Designing a minibinder against 6-carboxy-5,6,7,8-tetrahydropterin synthase

A surface that mixes nonpolar side chains with histidines and charged groups is awkward to cover, because any polar group that loses its water needs a new partner. Such is the site on 6-carboxy-5,6,7,8-tetrahydropterin synthase from Maricaulaceae, the target of this 88-residue minibinder. All structures and binding outcomes here are model predictions, and experiments might show something different.

Target sequence: MMLISAQVNIEAAHFTPFGADDDARRQIHGHSYLVRAWVAAEPGVEDLDRLRDDLTTVAQPLDHALLNEVEGLAGPSMEAIADFVAQRLAPLWPGLRKVSVARPTLGYEVIRELV

Starting binder: GRSEVDRIRYFAPGMGPARDSFMNRVDENPPKSPEQERRWKKAFIDLIIAAGGFRNGDIDEAEFRRRLRRIRREAPDVPRGILEELSQ

Predicted starting complex, target first:
């Protein structure tokens, strides 16, 4: 078994609706997120360009959007982004093993494993 | 009903000082069409993303300035005070 992966960068705005009134997180903020996906593939049948294109397409509704308003997104969180992407990518790629969402400048990463 | 001002106010809930500044500018010169409102909303989202990216170190100053120029070019009718205030 071979794993192939691709990544896309998305940028989005969000606000956290919970917290103290003077909490800076309640203000609307913009972040860059690195979204990656790993898929099990057989040697000689891997298609890195197709994986990147599909990942880009399923992530597109999040890019340059207010996450709090995106249809089908459970909330404005990295966990919800990972779930959103995995749900849409899995039908296209039955071998999907995991999706990650990272904020590389902060060193934060959420990983959703499917198997 | 759904006025252009009401939709812009809905879009910017809980934003504190940036929301207040944006809403003051919109109240003084509300968008005149659904197309103008969409353009202003996009400009505002793009600006918040660029400003946050610069503050978080996601983009450098040169890229931030390029994005501000693009935002101004694509939405020249956005109240100018908002773009200038948030670009500081």
């Amino acid at each position: 078994m071979m794993l192939i992966s691709a990544q896309v960068n998305i940028e989005a705005a969000h606000f956290t609706p919970f917290g103290a009134d003077d909490d800076a997180r309640r203000q609307i903020h913009g972040h860059s997120y690195l979204v990656r996906a790993w898929v099990a593939a057989e040697p000689g049948v891997e298609d890195l360009d197709r994986l990147r294109d599909d990942l880009t397409t399923v992530a597109q509704p999040l890019d340059h959007a207010l996450l709090n308003e995106v249809e089908g997104l459970a909330g404005p969180s990295m966990e919800a982004i990972a779930d959103f992407v995995a749900q849409r990518l899995a039908p296209l790629w039955p071998g999907l093993r995991k999706v990650s969402v990272a904020r590389p400048t902060l060193g934060y990463e959420v990983i959703r494993e499917l198997v | 009903g759904r006025s252009e001002v009401d939709r812009i106010r809905y879009f910017a809930p809980g934003m504190g000082p940036a929301r207040d500044s944006f809403m003051n500018r919109v109240d003084e010169n509300p968008p005149k069409s659904p197309e103008q409102e969409r353009r202003w909303k996009k400009a505002f989202i793009d600006l918040i993303i660029a400003a946050g990216g610069f503050r978080n170190g996601d983009i450098d100053e040169a890229e931030f300035r390029r994005r501000l120029r693009r935002i101004r070019r694509e939405a020249p009718d956005v109240p100018r005070g908002i773009l200038e205030e948030l670009s500081q």

The binder meets the target mainly through its second helix, helped by an early loop. Substitutions are always in the binder, and each candidate is compared with the baseline, the best design so far.

The first candidate changes Met15 to Asp and Ile49 to Ser. Met15, in the early loop, rests on target Ile28, while Ile49, in helix 2, lies against target Glu11, Ala12 and His64. When you put these substitutions in, predicted affinity falls. No reliable bound arrangement emerges, plausibly because two nonpolar contacts give way to short polar groups.

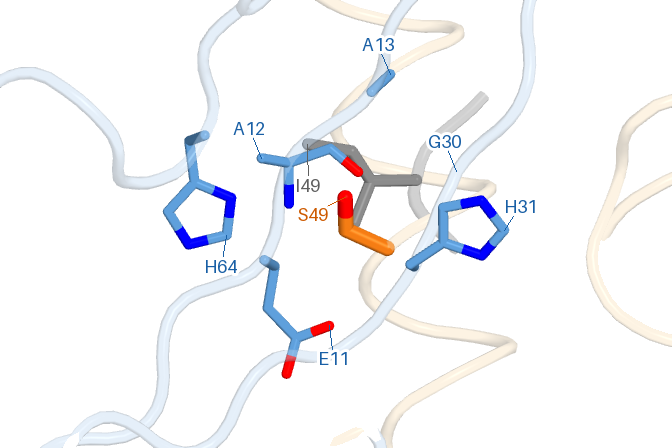
Ile49 to Ser, with the old side chain gray, the new one orange, and target residues including Glu11, Ala12 and His64 blue. In every panel, a dashed line is a polar contact in that particular model; the description keeps to bonds found in a majority of the models.

Next come two loop substitutions, Pro13 to Phe and Gly57 to Thr. The proline contacts target Phe15, and the glycine grazes target Thr105. In predicted binding, the pair is neither a gain nor a loss. Neither new residue keeps a steady contact, so the added bulk seems to go unused.

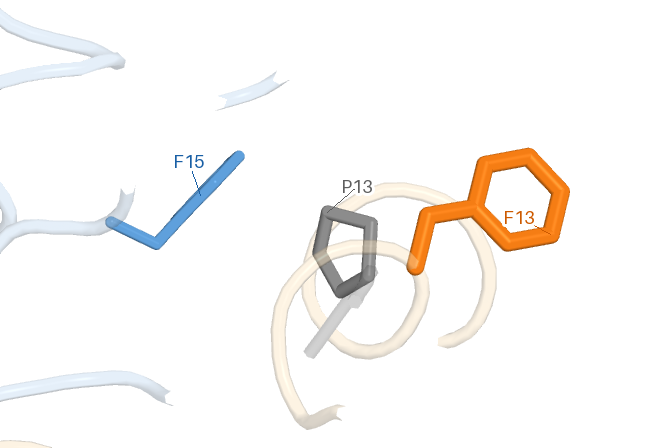
Pro13 to Phe beside target Phe15.

Ile49 to Ala shortens the side chain facing target Glu11, Ala12 and His64, while Arg67 to Ala removes helix 3's salt bridge to that same glutamate. If both are made, the binder is expected to bind worse. Its placement becomes uncertain, and either lost interaction could be responsible.

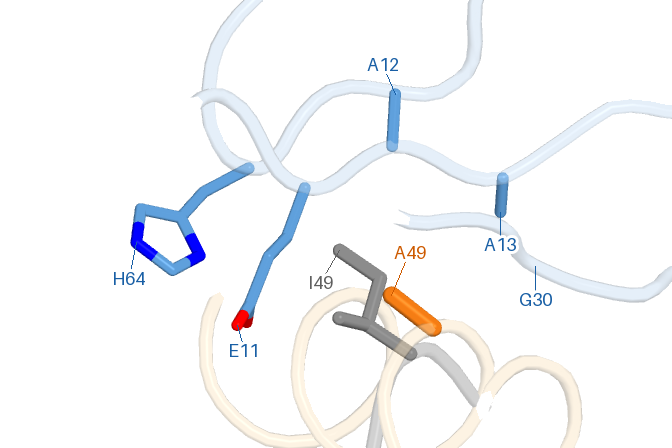
Ile49 to Ala near target Glu11, Ala12 and His64.

In helix 2, Gly53 to Val accompanies Asn56 to His. The glycine brushes target Gly30, and the asparagine hydrogen-bonds to target His31. For this candidate, modelled association is favored over the baseline, and both substitutions carry forward. Val53 settles against target His31 and Ser32, whereas His56 makes only glancing contacts. Filling space beside the target strand is the likelier benefit, though the two changes are not separated.

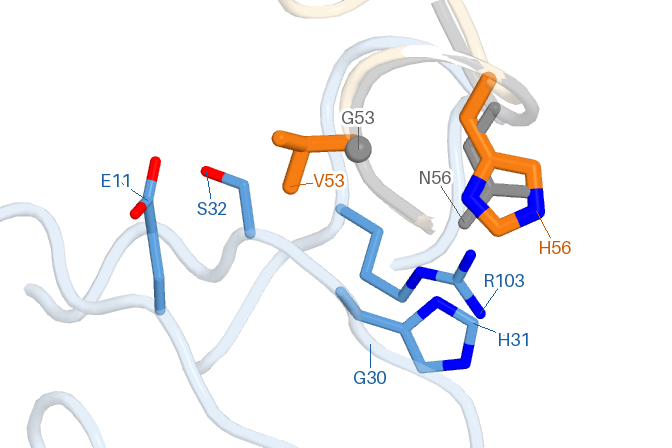
Gly53 to Val and Asn56 to His near target Gly30, His31, Ser32 and Arg103.

On the same helix, Lys41 to Arg is paired with Asp46 to His. Lys41 forms a salt bridge with target Glu69, and Asp46 just reaches target His64. With these in place, predicted affinity holds, and the baseline stays. Arg41 keeps the bridge, suggesting that either positive group serves, while His46 leans on target His64 without evident benefit.

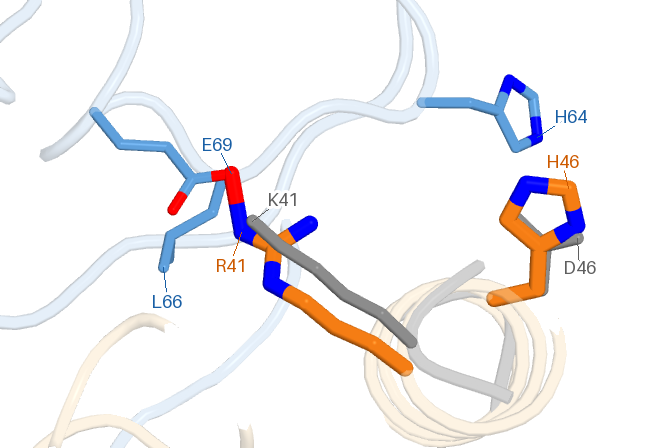
Lys41 to Arg and Asp46 to His with target His64, Leu66 and Glu69.

Another candidate combines Ile48 to Leu with Arg67 to His. Ile48, in helix 2, sits against target Ile28 and His29, and Arg67 pairs with target Glu11. In computed binding, this is a large step backward. The binder has no dependable placement. Leucine's different branching may fit poorly, and histidine, shorter and mostly neutral, is unlikely to replace arginine's salt bridge.

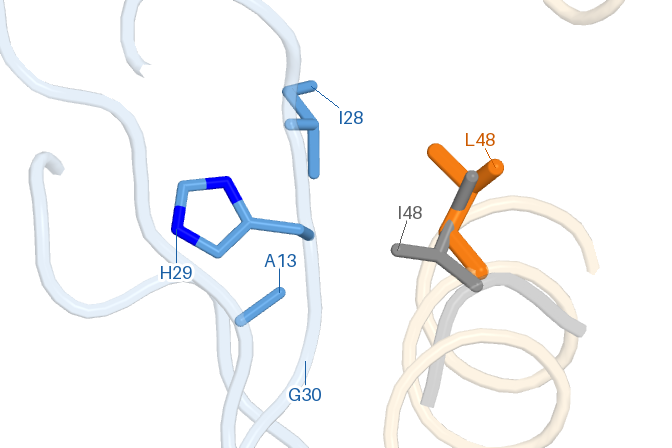
Ile48 to Leu near target Ala13, Ile28, His29 and Gly30.

Asp46 to Gln and Ile49 to Arg both alter neighbors of target His64. Asp46 skims it, while Ile49 lies against it and target Glu11, Ala12 and Ala13. If these changes are made, the binder is predicted to bind far worse. No convincing complex forms in the model, probably because a long, charged arginine suits this snug spot poorly, even with a glutamate nearby.

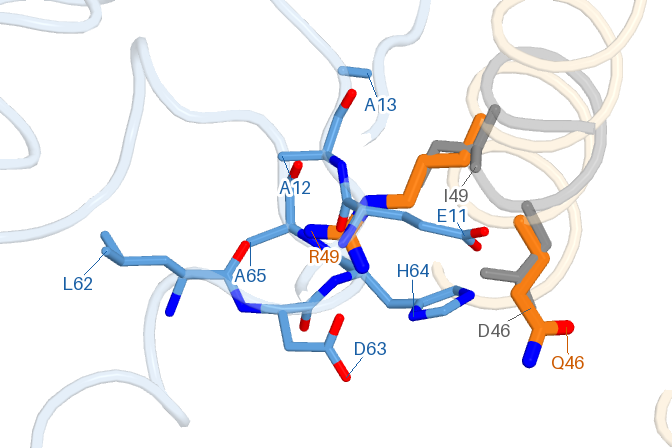
Ile49 to Arg and Asp46 to Gln, laid onto the earlier design's pose, near target Glu11, Ala12, Ala13 and His64.

Tyr10 to Arg comes with Ile49 to Leu. Tyr10, in the early loop, lightly touches target Phe15, Leu66 and Glu69, and Ile49 occupies its usual patch. Modelled association is strongly disfavored relative to the baseline. Leu49 keeps the same partners and Arg10 grazes target Glu69, but Lys41 loses its salt bridge and binder Ile45 leaves target Ala65. Altered branching or the added charge may shift the helix, though the contacts do not explain so large a drop.

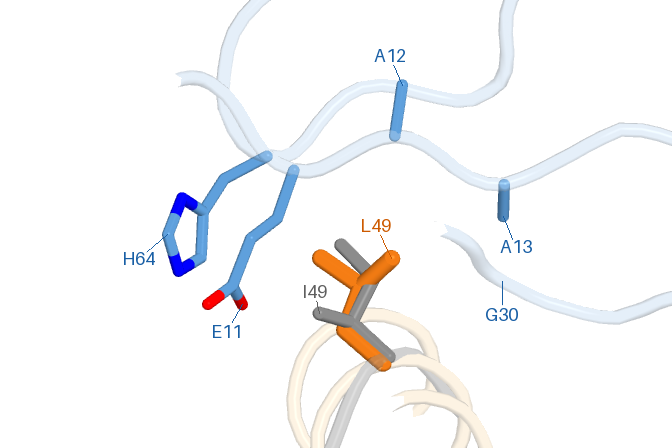
Ile49 to Leu near target Glu11, Ala12, Ala13 and His64.

Asp46 to Trp and Val53 to Leu enlarge two helix residues, the first at the fringe of target His64 and the second against target His31 and Ser32. When you introduce them, predicted affinity holds, and neither is kept. Trp46 rests on target His64 and Leu53 also reaches target Glu11, so both positions seem to accept bulk without rewarding it.

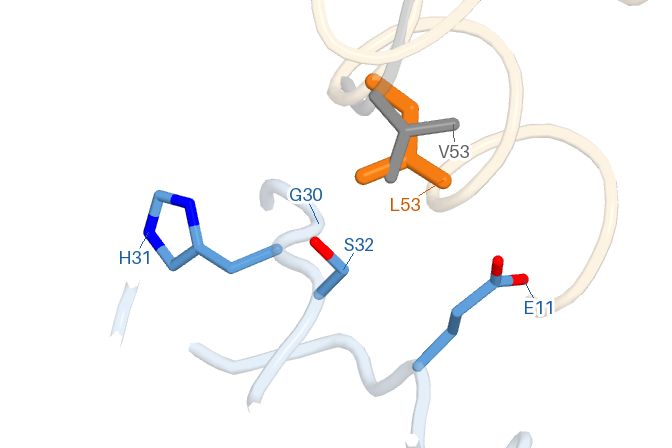
Val53 to Leu near target Glu11, His31 and Ser32.

In the loops, Gly14 to Tyr joins Asp58 to Ala. Gly14 brushes target Gln27 and Ile28, and Asp58 hydrogen-bonds to target Thr105. For computed binding, this is neither a gain nor a loss, leaving the baseline unchanged. Tyr14 spreads over target Phe15, Arg26, Gln27 and Ile28, with a backbone hydrogen bond to the last, while Ala58 gives up the threonine bond. The effects may cancel, or both may be small.

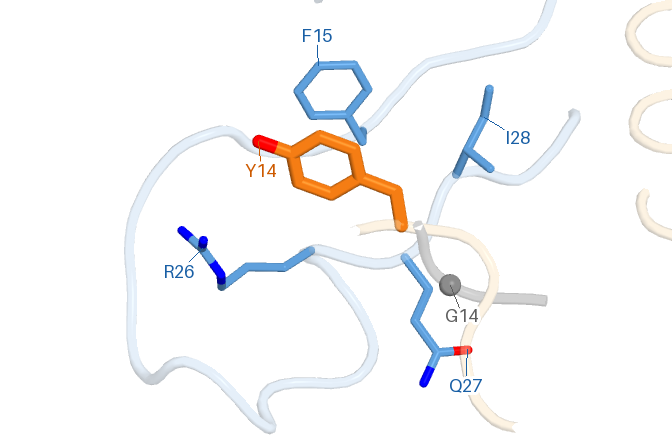
Gly14 to Tyr with target Phe15, Arg26, Gln27 and Ile28.

Tyr10 to Ala removes the ring skimming target Phe15, Leu66 and Glu69, and Ser21 to Gly changes a helix 1 residue with no lasting target contact. If both are made, the binder should bind about equally well by prediction, so neither is retained. Ala10 only grazes target Glu69. The Lys41 salt bridge disappears here too, suggesting that it is dispensable.

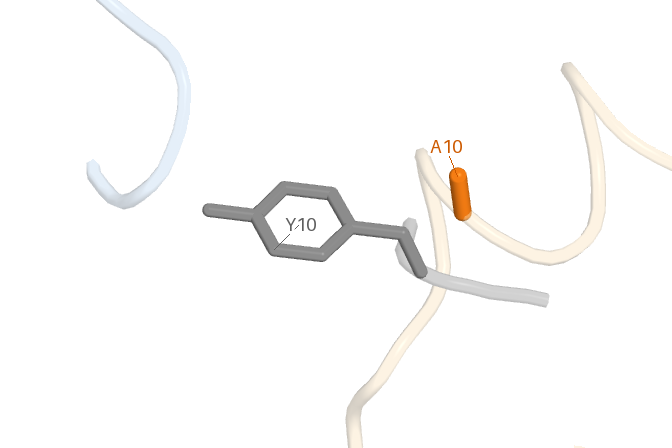
Tyr10 to Ala, with the old binder laid onto the new pose and no target residue close enough to draw.

The next pair is His56 to Glu and Val78 to Phe. His56 sits loosely by target Gly30, His31, Arg103 and Thr105, while loop residue Val78 has no regular target partner. Predicted association is favored, and this candidate becomes the baseline. Glu56 hydrogen-bonds to target His31 and forms a salt bridge with target Arg103. Phe78 finds no steady contact, making charge pairing the likelier explanation.

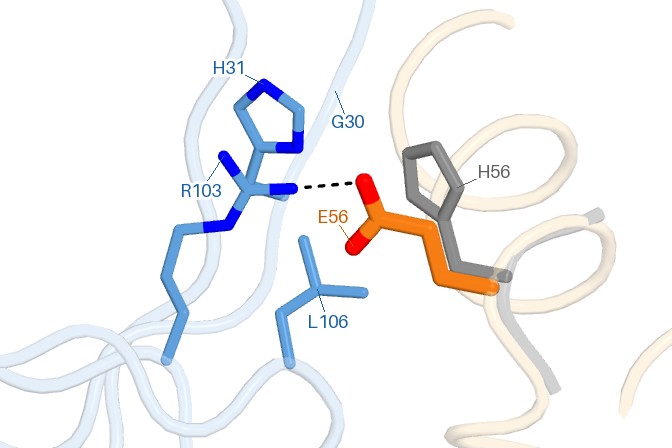
His56 to Glu near target Gly30, His31, Arg103 and Leu106.

Ala51 to Arg changes a helix 2 residue without a stable target contact, and Glu56 to Asp shortens the acid that meets target His31 and Arg103. When you put both in, predicted affinity rises, and both carry forward. Asp56 keeps the two interactions, while Arg51 just reaches target Ile28. The shorter acid may sacrifice less flexibility on binding, although Arg51 could contribute.

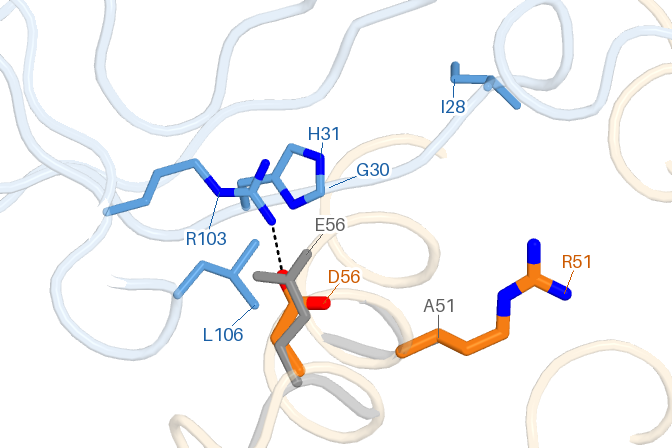
Glu56 to Asp and Ala51 to Arg near target Ile28, His31 and Arg103.

Phe11 to Ala is combined with Asp56 to Glu. Phe11, in the early loop, covers target Leu66 and Glu69, and Asp56 engages target His31 and Arg103. In predicted binding, this is a step backward. Glu56 retains those partners, but Ala11 contacts target Phe15 instead, and binder Met15 loses its hold on target Arg26. Both the rearranged loop and the longer acid may matter.

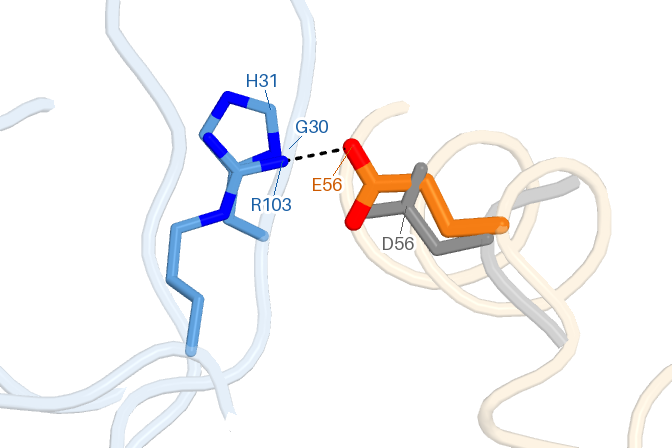
Asp56 to Glu beside target Gly30, His31 and Arg103.

Arg2 to Val, at a loop position with no consistent target contact, also accompanies Asp56 to Glu beside target His31 and Arg103. With these changes, the binder is expected to bind worse. Glu56 again keeps its partners, Val2 brushes target Glu71, and binder Met15 moves from target Arg26 to Phe15 and Ile28. The repeated decline suggests a preference for aspartate, though no candidate isolates it.

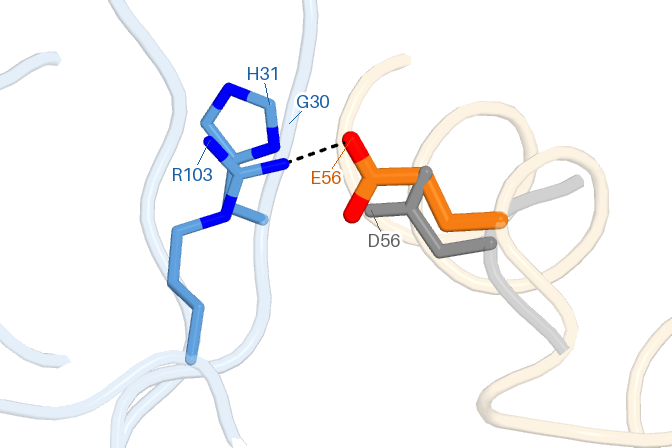
Asp56 to Glu with target Gly30, His31 and Arg103.

Phe11 to Tyr adds a hydroxyl to the ring against target Leu66 and Glu69, while Asp56 to His replaces the acid at target His31 and Arg103. Modelled association is disfavored relative to the baseline. Tyr11 holds no steady contact, and His56 makes neither the hydrogen bond nor the salt bridge. Either loss could account for the result.

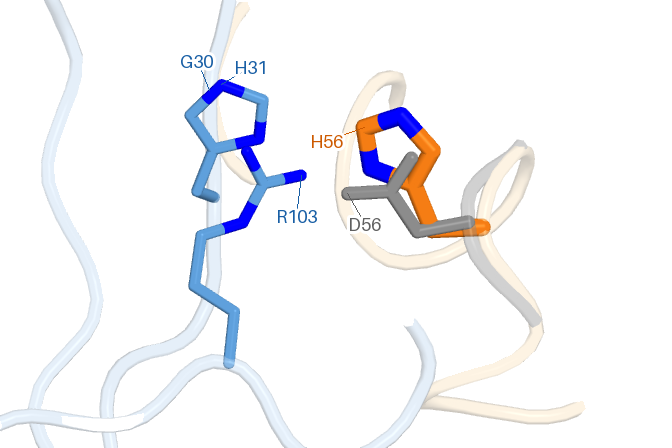
Asp56 to His near target Gly30, His31 and Arg103.

The best design therefore carries Ala51 to Arg, Gly53 to Val, Asn56 to Asp and Val78 to Phe. It is predicted to bind far better than the start, with a confidently modelled interface.

Final binder: GRSEVDRIRYFAPGMGPARDSFMNRVDENPPKSPEQERRWKKAFIDLIIARGVFRDGDIDEAEFRRRLRRIRREAPDFPRGILEELSQ

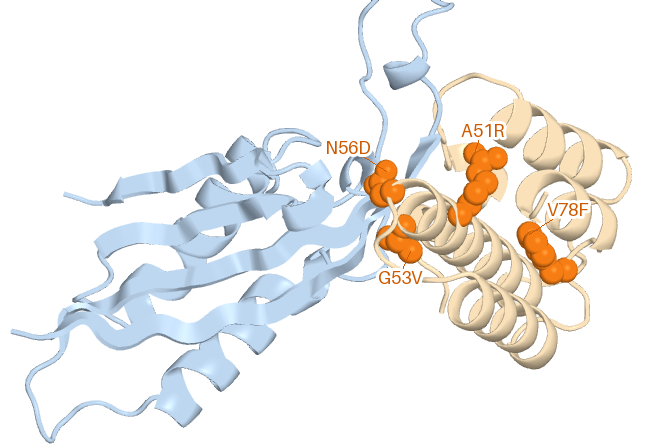
The final complex, with the target pale blue, the binder pale orange, and side chains that differ from the start as orange spheres.

The predictions favor an interface carried by binder helix 2, with nonpolar side chains at its center: Ile48 against target Ile28 and His29, Ile49 against target Glu11 through Ala13 and His64, and valine or leucine at 53 over target His31 and Ser32. Beside these, they favor an acid at binder position 56, preferably aspartate, to meet target His31 and Arg103. They also support keeping binder Arg67 opposite target Glu11 and binder Phe11 against target Leu66, while positions 41 and 46 appear more tolerant.

Every candidate that replaces binder Phe11, Ile48, Ile49 or Arg67 has weaker predicted binding, even with a close relative such as leucine for isoleucine. Because substitutions come in pairs, individual blame remains an inference. Still, the predictions argue against shrinking, charging or reshaping Ile49, against removing the acid at 56, and against expecting extra bulk at the edges to help by itself.